The target is a DUF4124 domain-containing protein from Alcanivorax.

Target sequence: MIRLIICTLLMASATMARAGDCYYYWTHQCVEVIDASQRQLQQNILISPSINYLQSDGQSCEAAAEARQQPLMERVLSAFNERAQKIRACDAPLASVTLRVFDSPRKATWYFDRTIRPSENKNVVTVDNLPPL

Starting minibinder: MKLRKLMKNNGFSKEFIDEFDDIFDDAEREFKKLVDKGKDEEAMEFLDKTQTALEKLIIRYVSEYTFFTPKGLKVLNEIIYKELDKFFDLIN

Co-folded model of the target and the binder:
Amino acid sequence: MIRLIICTLLMASATMARAGDCYYYWTHQCVEVIDASQRQLQQNILISPSINYLQSDGQSCEAAAEARQQPLMERVLSAFNERAQKIRACDAPLASVTLRVFDSPRKATWYFDRTIRPSENKNVVTVDNLPPL
Amino acid sequence: MKLRKLMKNNGFSKEFIDEFDDIFDDAEREFKKLVDKGKDEEAMEFLDKTQTALEKLIIRYVSEYTFFTPKGLKVLNEIIYKELDKFFDLIN
Repeated sequence: MIRLIICTLLMASATMARAGDCYYYWTHQCVEVIDASQRQLQQNILISPSINYLQSDGQSCEAAAEARQQPLMERVLSAFNERAQKIRACDAPLASVTLRVFDSPRKATWYFDRTIRPSENKNVVTVDNLPPL
Repeated sequence: MKLRKLMKNNGFSKEFIDEFDDIFDDAEREFKKLVDKGKDEEAMEFLDKTQTALEKLIIRYVSEYTFFTPKGLKVLNEIIYKELDKFFDLIN
């Protein structure tokens, strides 16, 4: 009886802790065509400085992020637009910014690393002062 | 099927769509083969090659302005993310 109760409590606690771990970042991409006849383009990526964490508090990561992003959208857009104007990239004002959300750190890391990976026709710029979810 | 119609409706050419589908068909086949052999890290490396192939495909079609609009890029990114996500469902 006591061993079963202790095991049940420990399993429930561990399950809720892992089920609550969510990883996210904000990003926006635009492409400038430099010379279409010579296949010259510039990809501009504005992105969070790093992968961020949130606790979903018993919800799925998608549901938690969706609920929390709505009140922040104006602030996030303002931060992205300020950065886009400073680097003279993307046609400001931006209509939207994408929130990428994952319940797997492996998946989040894979997508984030591929997004920021250097490339000849790719300009990656971080956006500071983003509110947490 | 719904994916091809969505791409056509957003200005992607048949040639682009066919090459896009071929890249993911090859990736699905090779990724599953490697995962079935217990070679998960090699499967993830193949997924990196798939991402590189997609980037080269996009550059090759840059002269077709119809899918380099904000809407077209959003649709393309959503499709790519959806297709790439399927591979993560194949590993534990």

All structures and effects on binding described here are computed, not measured.

The first mutant changes the binder from D to N at position 48. D48 hydrogen bonds to target W110 and forms a salt bridge with target R114. The mutant ranks higher and becomes the baseline. N48 still engages both residues, while binder Q51 and T52 gain hydrogen bonds to R114. Giving up the salt bridge may free the arginine for several polar partners.

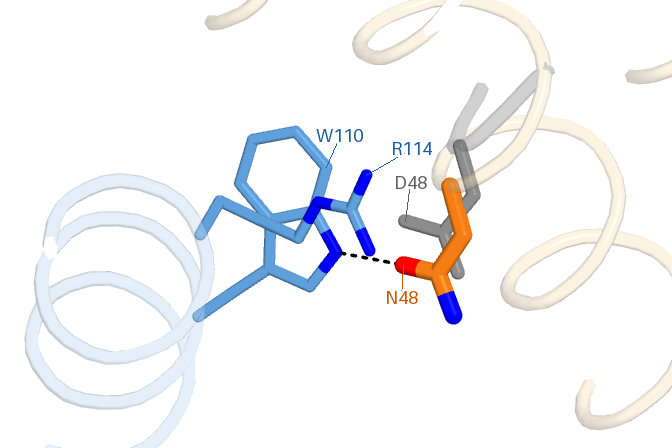
D to N at position 48 beside target W110 and R114, with the old side chain gray, the new one orange and target residues blue. Each close-up shows one of several predicted models, with close polar atoms joined by dashes; the text follows the consensus of the predictions, so the two can differ.

Next come N to T at position 48, Q to S at 51 and F to Y at 88. N48 and Q51 touch target W110 and R114, and F88 lies against target K107, W110 and Y111. The mutant ranks far lower. T48 loses its hydrogen bonds, S51 disengages and Y88 leaves Y111, so the cost could arise in several places.

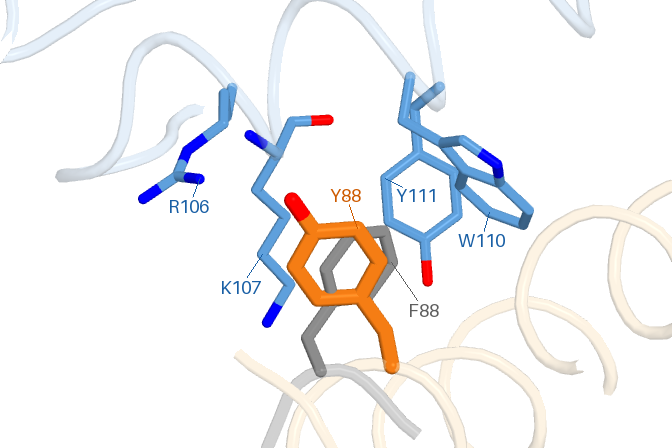
F to Y at position 88, with target R106, K107, W110 and Y111.

Q to D at position 51, E to Y at 55 and F to R at 88 revisit two of those residues and replace a salt bridge to target K122. The mutant underperforms severely in silico. No reliable binding mode emerges, so contacts cannot explain why.

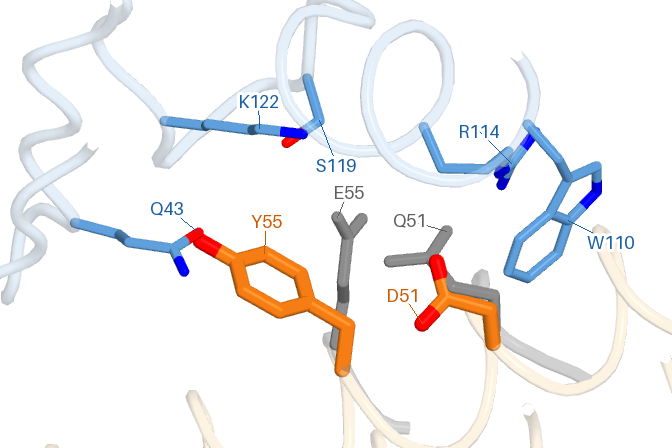
E to Y at position 55 and Q to D at 51, overlaid on the baseline pose near target W110, R114 and K122.

Another mutant combines K to D at position 74, Y to F at 81 and D to S at 85. K74 has no stable partner, Y81 touches target R100 and Y111, and D85 engages target K107 and Y111. Predicted affinity increases, and all three mutations enter the baseline. F81 adds target F102, S85 hydrogen bonds to K107, and binder E78 pairs with R100. The ring may sit better without its hydroxyl, though that change is not isolated.

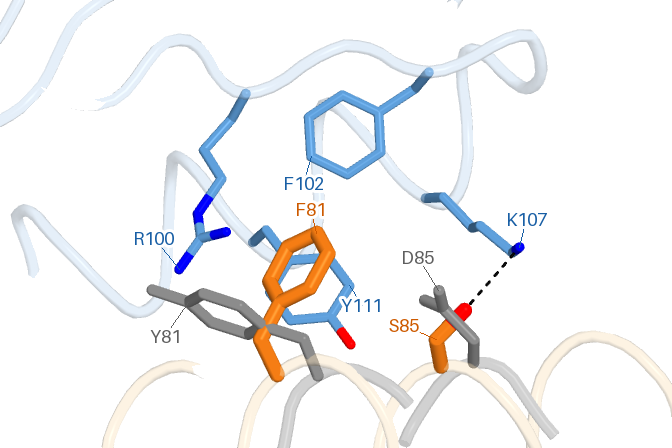
Y to F at position 81 and D to S at 85, with target R100, F102, K107 and Y111.

F to L at position 81 replaces the ring lying against target R100, F102 and Y111. Predicted affinity decreases sharply, and the binder cannot be placed with confidence. Leucine is hydrophobic too, so this patch probably needs a broad aromatic face.

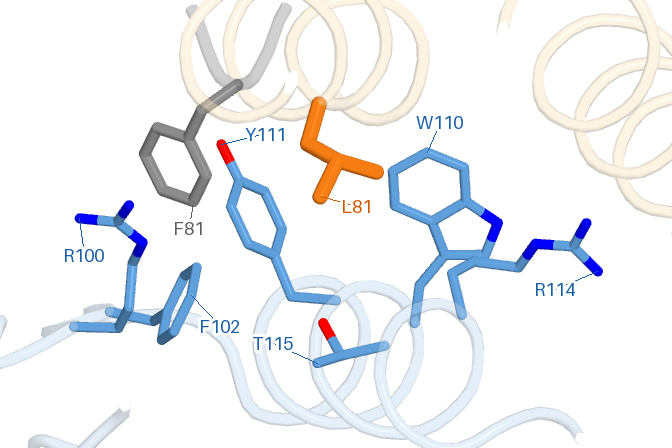
F to L at position 81, with target R100, F102, W110 and Y111.

Q to S at position 51 shortens a side chain touching target W110 and R114. The ranking is essentially unchanged, and the baseline keeps Q51. S51 still meets W110 and hydrogen bonds to R114, which apparently suffices. This hints that the earlier mutant containing S51 suffered mainly at position 48 or 88.

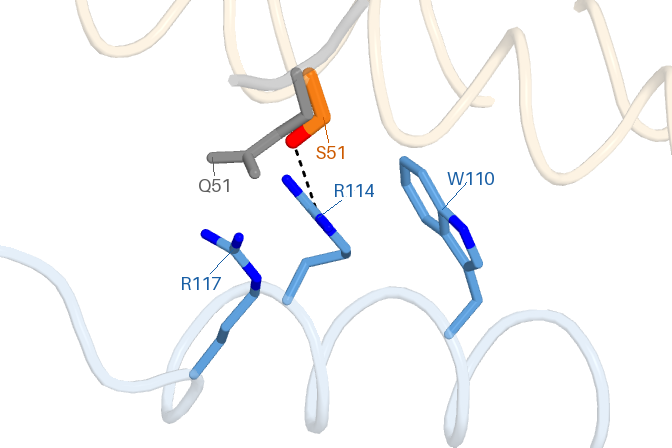
Q to S at position 51, with target W110, R114 and R117.

F to L at position 68 comes with L to I at 73 and F to Q at 88. F68 covers target V31, V33 and L41, L73 also meets V31, and F88 rests on target R106, K107 and W110. The mutant ranks far lower, with no dependable pose. Losing rings at two separate patches is a plausible cause.

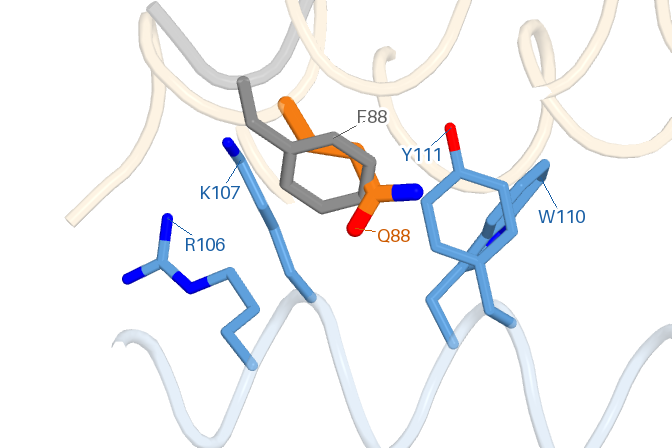
F to Q at position 88, overlaid on the baseline pose near target R106, K107, W110 and Y111.

The next mutations are V to L at position 62, S to K at 63, P to Q at 70 and N to D at 77. V62 touches target R39 and L41, S63 grazes target A36, P70 has no lasting contact, and N77 hydrogen bonds to target Q29. This mutant outperforms the baseline in silico and replaces it. L62 meets target V31 and L41, while K63 lies along L41 and hydrogen bonds to target N121. Q70 bonds to the Q29 backbone, and D77 adds a salt bridge to target R100. Any of these may contribute.

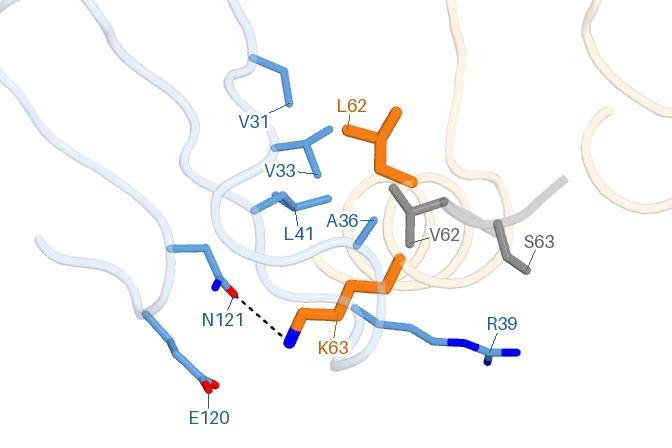
V to L at position 62 and S to K at 63, with target V31, R39, L41 and N121.

F to V at positions 24 and 46 accompanies E to D at 55. Neither phenylalanine steadily touches the target, whereas E55 forms salt bridges with target R117 and K122. The combination is predicted to impair binding. D55 loses both bridges, probably because it is too short, although the valines could also disturb the binder's fold.

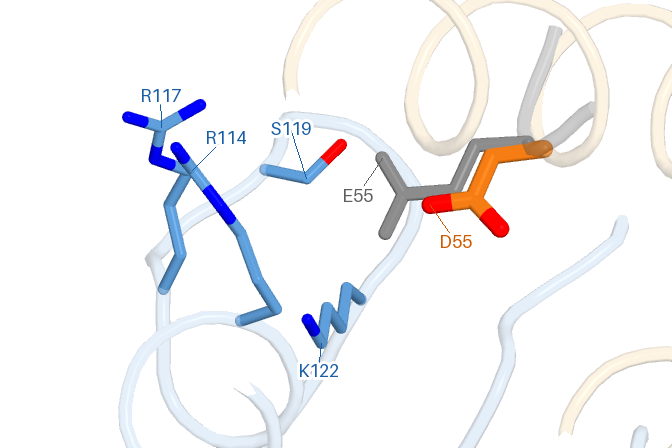
E to D at position 55, with target R114, R117, S119 and K122.

D to E at position 40, T to D at 52 and T to V at 69 follow. Only T52 has a consistent contact, a hydrogen bond to target R114. Predicted affinity decreases greatly, even though D52 forms salt bridges with target R114 and R117. Binder Q51 leaves target W110 and binder L73 leaves target V31, so charge pairing may come at the expense of packing.

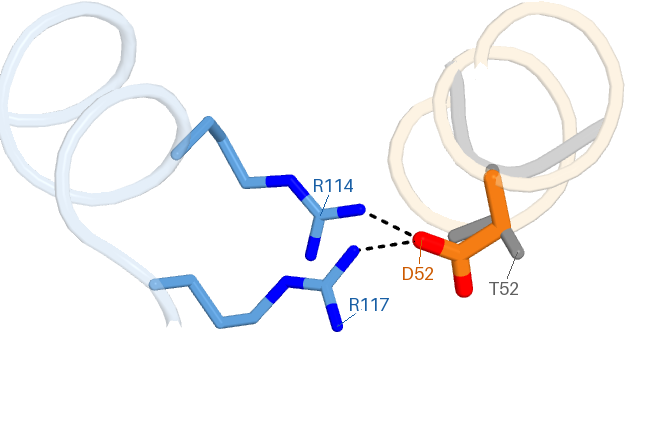
T to D at position 52, with target R114 and R117.

F to K at position 68, L to Y at 73 and F to Y at 81 alter two residues on target V31 and the ring against target R100, F102 and Y111. The mutant ranks lower. K68 disengages, Y73 gains contacts and Y81 keeps the same partners. Lost hydrophobic packing at 68 is one possible reason.

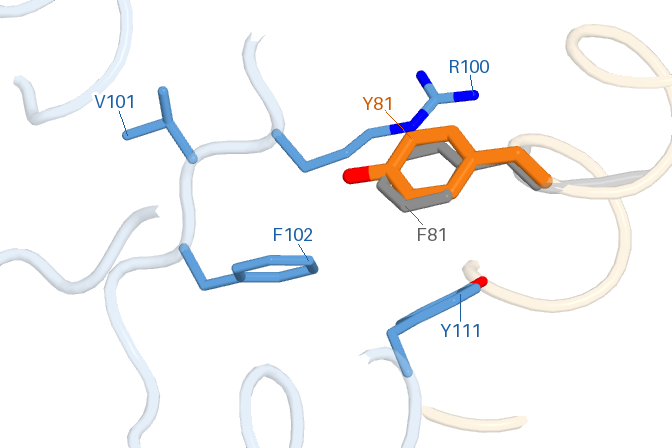
F to Y at position 81, with target R100, V101, F102 and Y111.

Another mutant carries N to E at position 48, D to M at 89 and I to V at 91. N48 bonds to target W110 and R114, D89 pairs with target K107, and I91 brushes target R106. It underperforms in silico. E48 forms salt bridges with target R114 and R117, but the W110 bond disappears, as do the bonds from binder Q51 and T52 to R114. An acid here again seems to compete with its neighbours, though M89 also gives up a salt bridge.

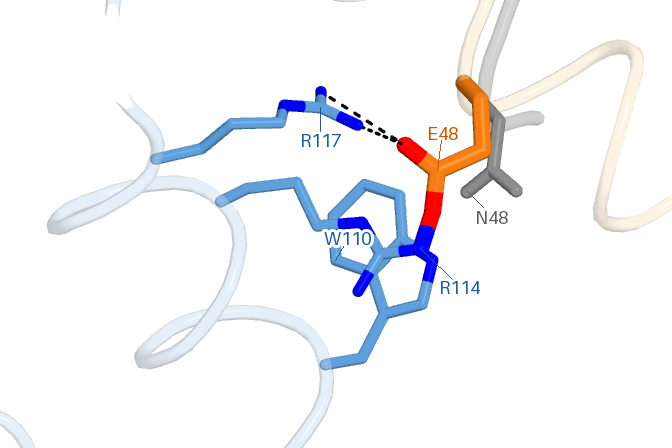
N to E at position 48, with target W110, R114 and R117.

F to S at position 88 changes the residue resting on target R106, K107 and W110. This is predicted to impair binding severely. S88 touches K107 and hydrogen bonds to target Y111 but misses R106 and W110. A small polar group apparently cannot replace the ring's packing.

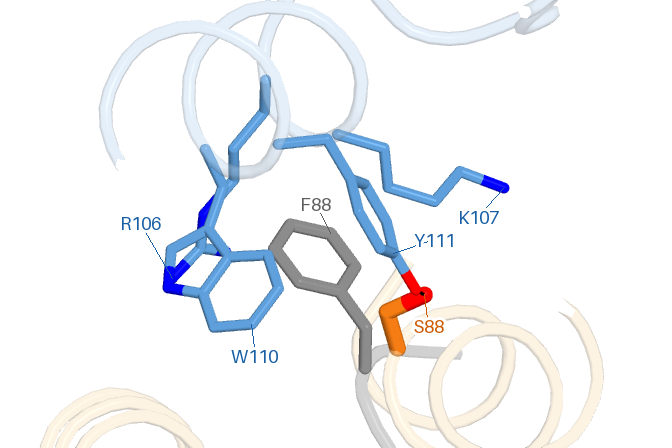
F to S at position 88, with target R106, K107, W110 and Y111.

Next are Q to R at position 51, T to F at 52, E to V at 64 and F to M at 88. Q51 and T52 bond to target R114, E64 skims target R39, and F88 sits as before. The mutant ranks far lower. R51 retains its packing, but F52 disengages and M88 trades target R106 for Y111. Both the lost hydrogen bonds and the missing ring at 88 may matter.

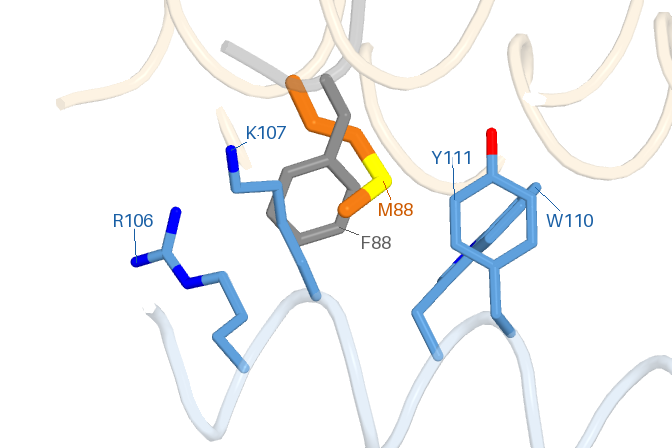
F to M at position 88, with target R106, K107, W110 and Y111.

D to M at position 77, F to H at 81, F to S at 88 and N to D at 92 replace both rings near target W110 and Y111, plus polar links to target Q29, R100 and R106. Predicted affinity decreases steeply, and the pose is uncertain. S88, already costly alone, could account for much of this.

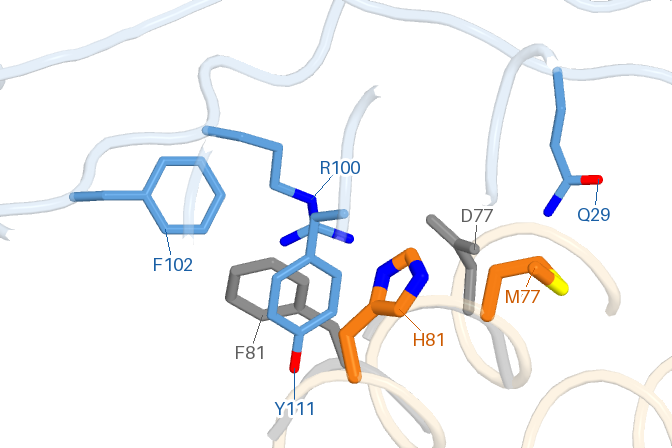
F to H at position 81 and D to M at 77, overlaid on the baseline pose near target Q29, R100, F102 and Y111.

K to S at position 63 reverts the residue touching target L41 and N121. The mutant underperforms in silico. S63 holds neither contact, suggesting that lysine helps through its long aliphatic stem and polar tip.

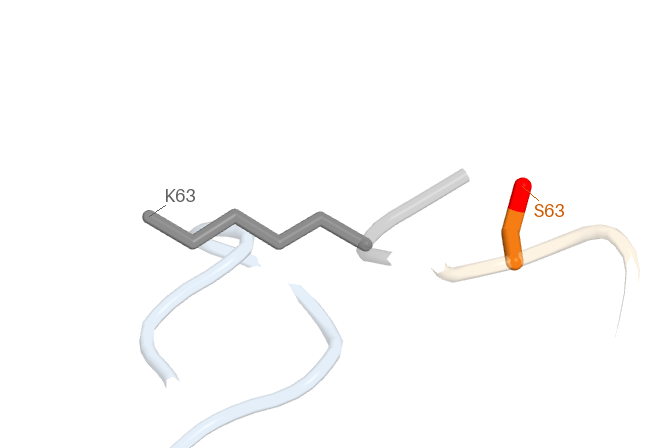
K to S at position 63, with the baseline binder overlaid on the mutant's pose.

L to V at position 62, K to P at 63 and E to R at 64 alter a stretch that meets target V31, L41 and N121 and grazes R39. The mutant ranks much lower. V62 loses V31, P63 touches only R39 and R64 has no stable partner. Proline may also distort the helix.

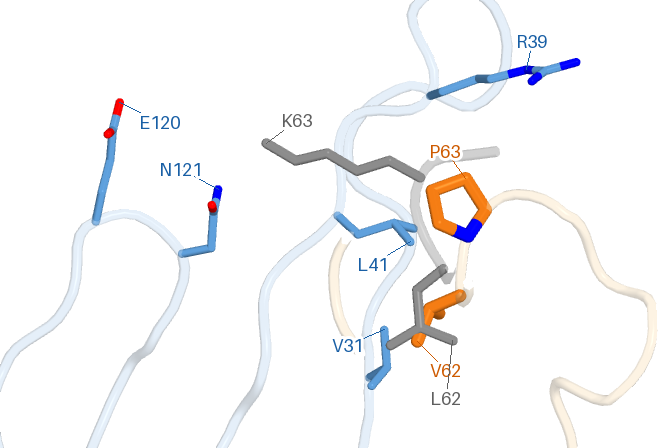
K to P at position 63 and L to V at 62, with target V31, R39, L41 and N121.

The best design carries N48, L62, K63, Q70, D74, D77, F81 and S85. It ranks far above the start and has a confidently predicted interface.

Final sequence: MKLRKLMKNNGFSKEFIDEFDDIFDDAEREFKKLVDKGKDEEAMEFLNKTQTALEKLIIRYLKEYTFFTQKGLDVLDEIIFKELSKFFDLIN

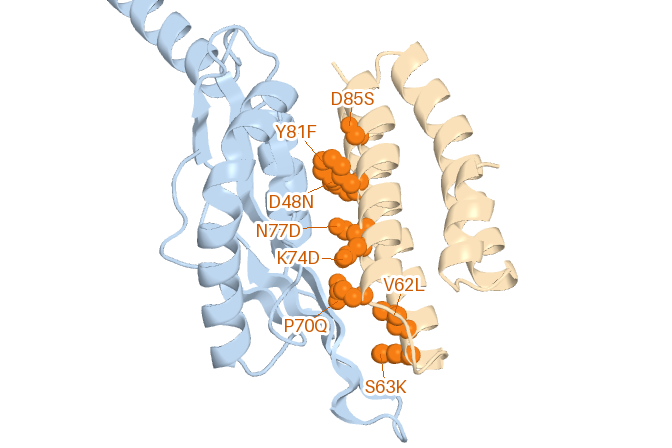
The final complex, with the target pale blue, the binder pale orange and side chains that differ from the start as orange spheres.

The predictions favor phenylalanine at binder position 81, against target R100, F102 and Y111, and at 88, against target R106, K107 and W110. Single mutations support both, as well as a long lysine at 63 reaching target L41 and N121. They also favor neutral asparagine at 48, which joins polar residues at 51 and 52 around target R114.

Evidence from combined mutations is less certain. It points to hydrophobic side chains at binder positions 62, 68 and 73 over target V31, glutamate at 55 for target R117 and K122, aspartate at 77 for target R100, and serine at 85 and aspartate at 89 for target K107.

The predictions argue against replacing either phenylalanine anchor, shortening 55 or 63, and putting proline at 63. Acids at 48 or 52 also look best avoided, since designs carrying them rank lower despite forming salt bridges.